# Side-chain swaps in a minibinder against a DUF2750 protein

A loop tryptophan sits among methionines and acidic residues on the surface of the target, a DUF2750 domain-containing protein from Gammaproteobacteria. The binder is a 90-residue miniprotein. All structures and outcomes here are computed predictions, with nothing measured at the bench.

Target sequence: MSVSQKQIDAILKLSAPKRYSHFIKKVVGWKQLWALYNDGWAMSESDKGELIFPLWPEKEYAELCVSGEWSDYVPKPIELDDALDNMIPMLKEKGILPGVFFTMKDGSVNASIDELESDLREELSKYE

Starting binder: MDEVLEFDSLEEAYAEARRRAREARAELRRELEARGLPTENLMILIQGPPSGDFKRLPAYVKIKVPGAEEFHIRDDGRGRWRLEIFKRRR

Co-folded model of the target and the binder:
Amino acid sequence: MSVSQKQIDAILKLSAPKRYSHFIKKVVGWKQLWALYNDGWAMSESDKGELIFPLWPEKEYAELCVSGEWSDYVPKPIELDDALDNMIPMLKEKGILPGVFFTMKDGSVNASIDELESDLREELSKYE
Amino acid sequence: MDEVLEFDSLEEAYAEARRRAREARAELRRELEARGLPTENLMILIQGPPSGDFKRLPAYVKIKVPGAEEFHIRDDGRGRWRLEIFKRRR
Repeated sequence: MSVSQKQIDAILKLSAPKRYSHFIKKVVGWKQLWALYNDGWAMSESDKGELIFPLWPEKEYAELCVSGEWSDYVPKPIELDDALDNMIPMLKEKGILPGVFFTMKDGSVNASIDELESDLREELSKYE
Repeated sequence: MDEVLEFDSLEEAYAEARRRAREARAELRRELEARGLPTENLMILIQGPPSGDFKRLPAYVKIKVPGAEEFHIRDDGRGRWRLEIFKRRR
């Protein structure tokens, strides 16, 4: 499914809590999330020295960050099961923060990896 | 390529690259402040582990400080890790 430019513009105007809620619903609804990849996942380091793993709910939002400095990267989906079983445990072990709905202008929505996991599992419970 | 360092492990090369990246970002911040230019959102961009195999090391790691320096880490094929440093031209 593609996201129109009108939808992109509207979603990017949402407050951080609303973009986070949108991320959770879309990721669970489609059972996948998106990151950037080129023989390794894209990450950044905050001013505080924290490693950040940027994540998007849909390909089109990840594509907006494929410019200039990440031009070698392409959007790549991560299945939600793989994210819950493998990615999230790795991020916890390495102390890497999730960069939910990252943008070059505003950065990401603040959430701990524990909060992200909890919110994803809670939303999943609605689809019993 | 302005400098080359060699290490016995990816972890050592990676730690040195990140240390130098932080120094490069700090220097860039000071330059921009001296010129009255914005210093928010100065980035260090890091290539992480391969897809689907969060345990396997990459053969090549790039760390980039936009507007400043790049750091490329490569397995040399002989059990060593090469850190190549590229500085911005002035």

Each round makes one or more swaps in the parent, the best binder so far.

## Round 1

Swapping tyrosine 14 to phenylalanine comes out ahead in the prediction and is kept. In the binder's first helix, Tyr14 only grazes target Met43 and Leu51, whereas Phe14 rests against Leu51. Losing the hydroxyl probably suits this nonpolar neighbor.

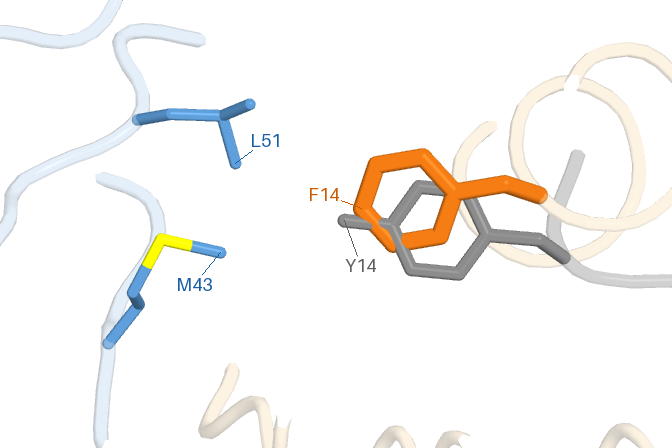
Tyrosine 14 to phenylalanine beside target Met43 and Leu51, with the old side chain gray, the new one orange and target residues blue. Each close-up shows one of several predicted models, with close polar atoms joined by dashes; the discussion ignores those that don't recur across predictions.

## Round 2

Arginine 22 to lysine is predicted to destabilize the complex and is dropped. Either side chain reaches from the helix to form a salt bridge with target Glu45, so the contacts leave the difference unexplained.

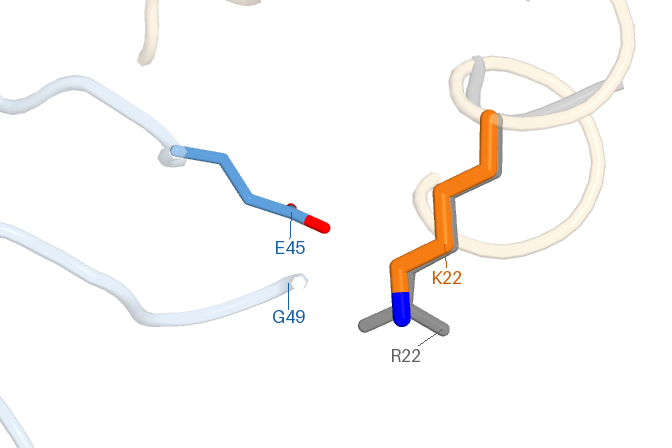
Arginine 22 to lysine, with target Glu45 and Gly49.

## Round 3

Proline 50 to phenylalanine is predicted to stabilize the complex, giving a new parent. The loop proline leans on target Met90, while the phenyl ring also reaches Trp41, Met43, Phe53, Leu91 and Ile96, apparently filling a hydrophobic pocket. The backbone of binder Gly52 also gains a hydrogen bond to target Trp41.

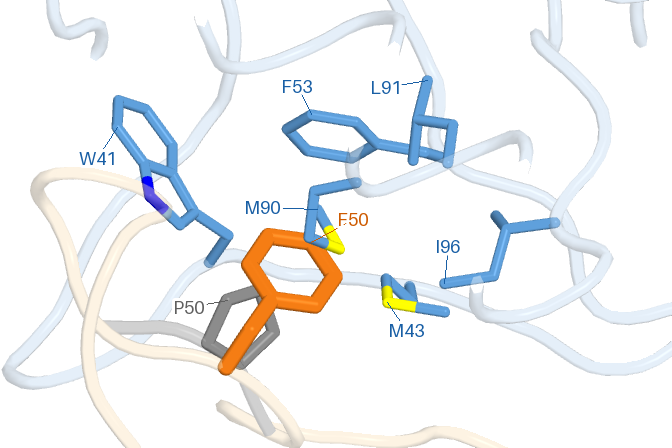
Proline 50 to phenylalanine among target Trp41, Met43, Phe53, Met90, Leu91 and Ile96.

## Round 4

Together, arginine 25 to asparagine, isoleucine 46 to arginine and proline 49 to glutamate come out far behind in the prediction, so the parent stays. On the binder's helix, Asn25 gives up the salt bridge to target Asp47. On its second strand, Arg46 keeps the backbone pairing and packing with target Met43 but brings a charged side chain against Leu51, which binder Phe14 no longer contacts. In the binder's loop, Glu49 loses proline's packing against target Met43 and merely brushes Lys94.

Among other shifts, binder Glu70 approaches the like-charged target Glu69. Both charge and packing may contribute, but no single swap can be blamed.

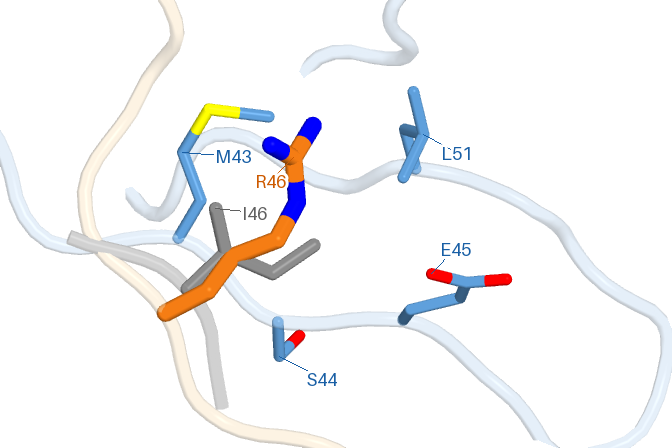
Isoleucine 46 to arginine, with target Met43, Ser44, Glu45 and Leu51.

## Round 5

A design combining glutamine 47 to arginine, isoleucine 63 to valine and aspartate 75 to proline comes out ahead in the prediction, and all three swaps carry forward. On the binder's second strand, Arg47 retains glutamine's hydrogen bond to the backbone of target Asn38 and its packing against Gly40 and Tyr73. It adds a salt bridge to target Asp72, a hydrogen bond to Tyr73 and packing against Asn38.

Binder strand positions 63 and 75 make no lasting target contact before or after. Arginine is thus the likeliest contributor, although it is never tested alone.

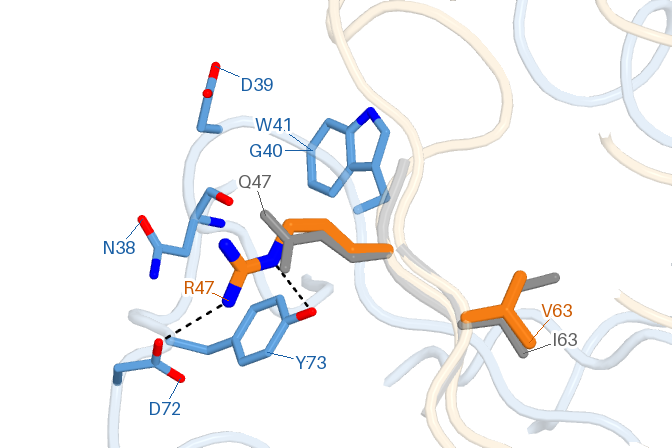
Glutamine 47 to arginine and isoleucine 63 to valine, with target Asn38, Asp39, Gly40, Trp41, Asp72 and Tyr73.

## Round 6

Glutamate 11 to aspartate leaves the prediction about level and is not kept. This helix position, previously free of steady contact, gains a salt bridge to target Lys94. Small packing gains elsewhere accompany losses against target Tyr73 and Met90, which may offset it.

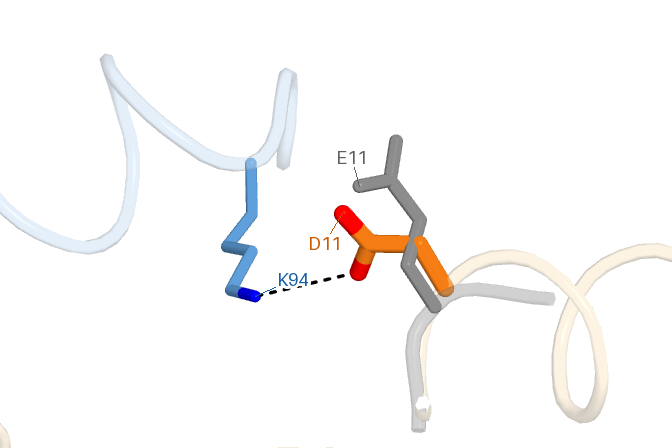
Glutamate 11 to aspartate, with target Lys94.

## Round 7

With alanine 26 to glutamate, predicted stability hardly moves and the parent stands. Neither residue engages the target from this helix position.

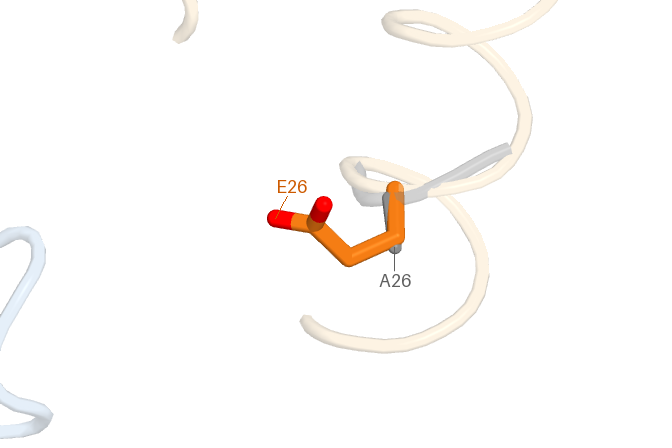
Alanine 26 to glutamate, with no target residue near enough to draw.

## Round 8

Glutamate 11 to aspartate, glutamate 40 to aspartate and arginine 88 to leucine together roughly tie with the parent in the prediction and are set aside. Binder Asp11 again pairs with target Lys94 without evident benefit. The two loop positions remain out of steady contact.

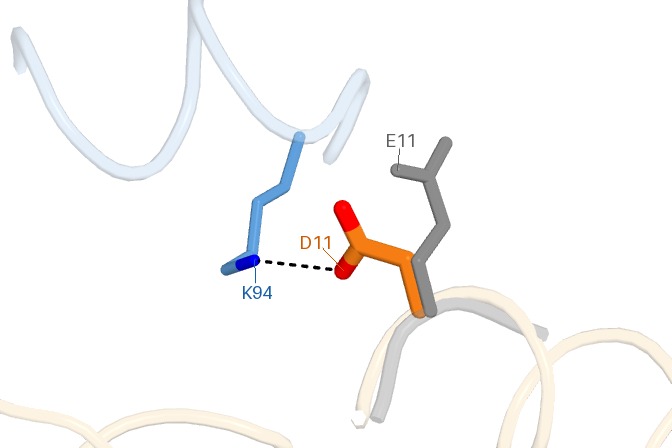
Glutamate 11 to aspartate beside target Lys94.

## Round 9

Isoleucine 85 to valine makes little predicted difference and is left out. This position on the binder's fifth strand holds no target contact with either side chain.

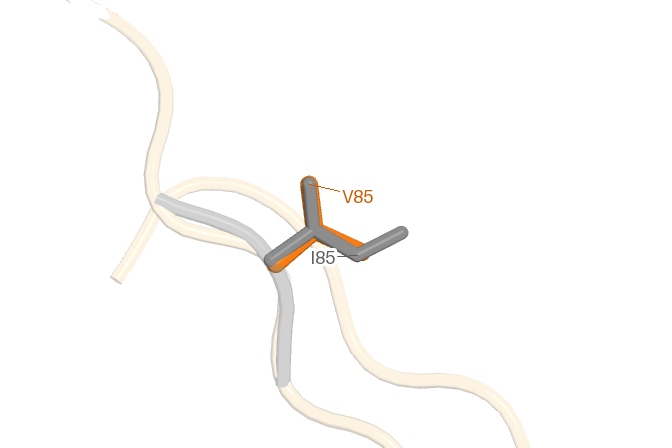
Isoleucine 85 to valine, with no target residue in drawing range.

## Round 10

The prediction is essentially unchanged by tyrosine 60 to leucine, so the parent remains. Neither loop residue engages the target, and added packing between binder Arg47 and target Asp39 brings no apparent advantage.

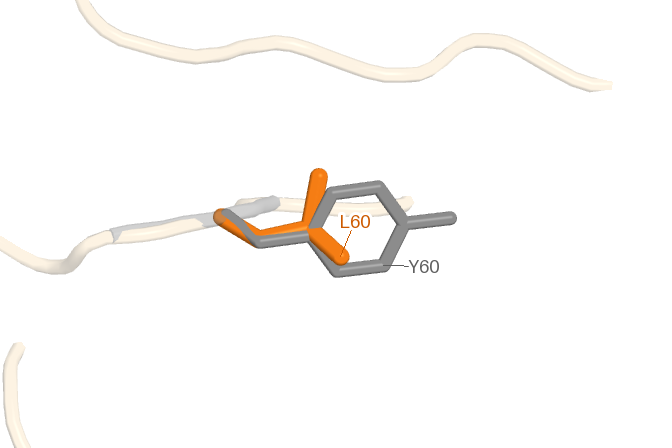
Tyrosine 60 to leucine, with no target residue close enough to show.

## Round 11

Alanine 15 to glutamate comes out about even in the prediction and is not adopted. Although it adjoins binder Phe14 in the helix, the position lacks a steady target contact in both forms.

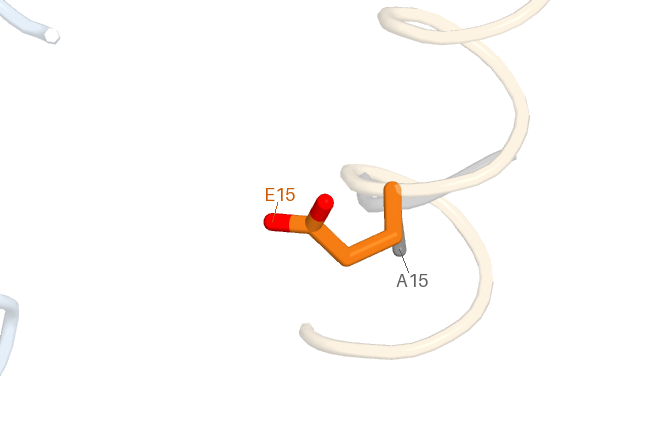
Alanine 15 to glutamate, with no target residue near enough to appear.

## Round 12

Valine 4 to glutamate has little predicted effect and is discarded. Neither residue engages the target from the first strand. Binder Arg47 and Phe54 lose packing against target Tyr73 and Met90, respectively, suggesting that those two contacts are dispensable.

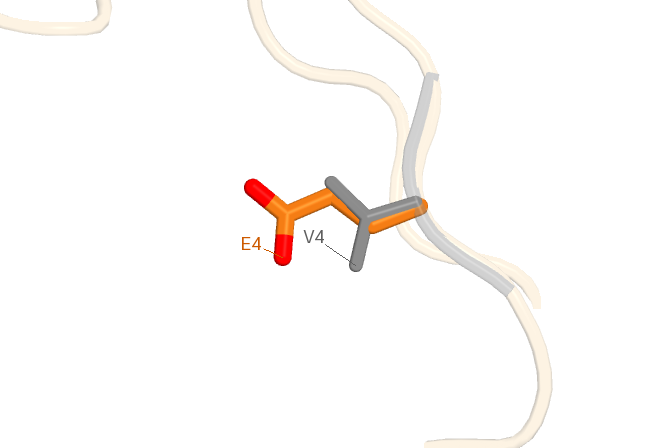
Valine 4 to glutamate, with the target too distant to draw.

## Round 13

Arginine 18 to tryptophan falls behind the parent in the prediction and is dropped. From the helix, Arg18 forms a salt bridge with target Glu45, hydrogen-bonds to the Gly49 backbone and lies against Leu51. Tryptophan still touches Leu51 and both packs against and hydrogen-bonds to Glu45, but the charge pairing and the Gly49 bond are gone.

Binder Arg25 also shifts from target Asp47 to Glu45, and binder Phe14 loses target Leu51. A bulky neutral ring seems to unsettle this network.

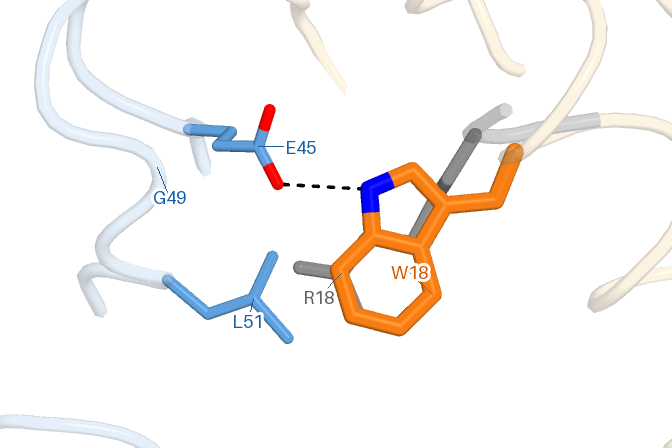
Arginine 18 to tryptophan, with target Glu45, Gly49 and Leu51.

## Round 14

Phenylalanine 50 to lysine is predicted to destabilize the complex greatly, and the parent is retained. The ring contacts target Trp41, Met43, Met90 and Ile96, whereas lysine leaves them for a salt bridge with Asp39, and the binder loop rearranges its backbone hydrogen bonds. Burying a charge is costly, and the new ion pair apparently cannot make up for vacating the pocket.

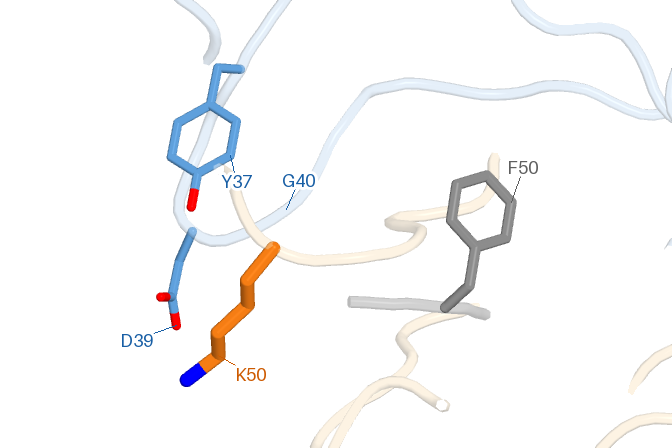
Phenylalanine 50 to lysine, with the old binder laid onto the new pose, beside target Tyr37, Asp39 and Gly40.

## Round 15

Alanine 59 to asparagine leaves predicted stability much as it was and is not carried forward. Neither loop residue makes a persistent target contact.

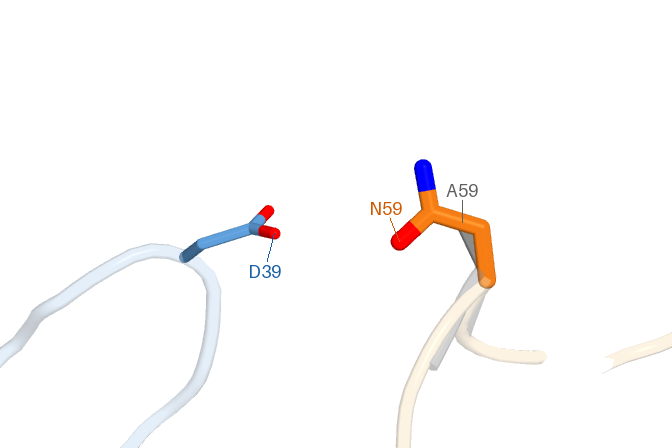
Alanine 59 to asparagine, with target Asp39.

## Round 16

Combining arginine 29 to serine, isoleucine 44 to glutamate and phenylalanine 50 to valine puts the design far behind in the prediction, and none is kept. Binder Ser29 loses a salt bridge from the helix to target Asp47. On the binder's second strand, Glu44 loses isoleucine's backbone hydrogen bond with target Glu45 and places a like charge beside it. Binder Val50 still touches target Trp41, Met43 and Met90 but no longer reaches Ile96. Each change is plausibly costly, but their shares cannot be separated.

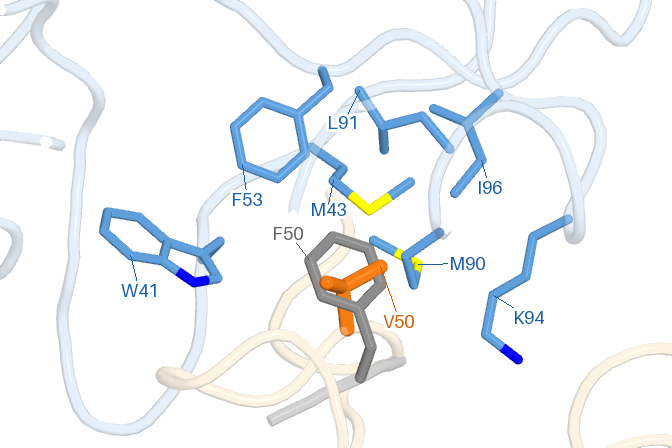
Phenylalanine 50 to valine among target Trp41, Met43, Phe53, Met90, Leu91, Lys94 and Ile96.

## Round 17

Phenylalanine 14 to lysine is predicted to destabilize the complex and is rejected. The ring's contact with target Leu51 disappears, and lysine finds no steady partner. Binder Ile46 now meets that leucine, while binder Arg47 loses its hydrogen bond to target Asn38. With tyrosine also trailing phenylalanine, the position appears to prefer a nonpolar side chain.

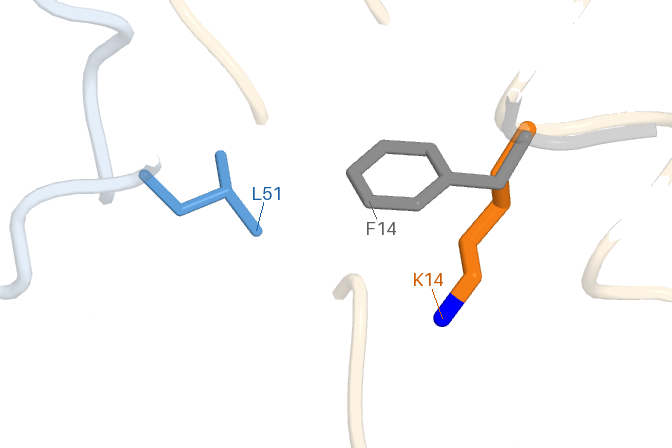
Phenylalanine 14 to lysine, with target Leu51.

## The final design and what the target favors

The best design is that of round 5, which comes out far ahead of the start in the prediction and has a confidently modelled interface. It carries Phe14, Arg47, Phe50, Val63 and Pro75.

Final binder: MDEVLEFDSLEEAFAEARRRAREARAELRRELEARGLPTENLMILIRGPFSGDFKRLPAYVKVKVPGAEEFHIRPDGRGRWRLEIFKRRR

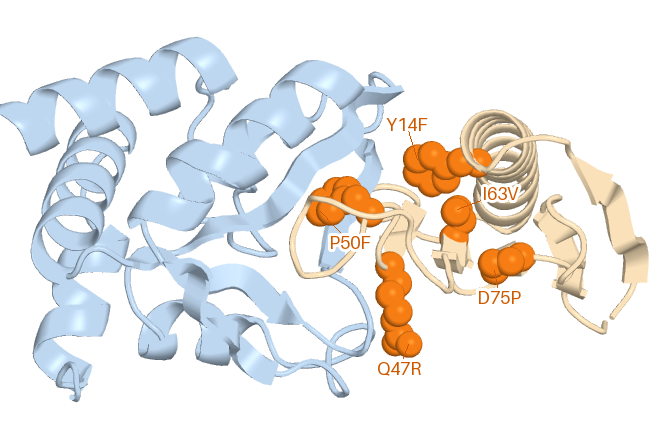
The whole final complex, with the target pale blue, the binder pale orange and side chains that differ from the start as orange spheres.

The predictions favor a binder whose Ile44, Ile46 and Gly48 pair backbone to backbone with target Glu45, Met43 and Trp41, flanked by nonpolar rings. Binder Phe50 occupies the pocket formed by target Trp41, Met43, Met90 and Ile96, and binder Phe14 covers target Leu51. Binder Phe54 also meets the hydrophobic surface around target Trp41, though it is never varied.

Opposite the target's acidic residues, the predictions favor positive charge: binder Arg18 and Arg22 facing target Glu45 and, on evidence from combined swaps only, binder Arg25 and Arg29 facing target Asp47 and binder Arg47 facing target Asp72. They disfavor lysine at binder positions 14, 22 and 50, tryptophan at 18, and probably an acid at 44. Swaps confined to positions outside the interface change little, and an extra salt bridge alone does not ensure a predicted gain.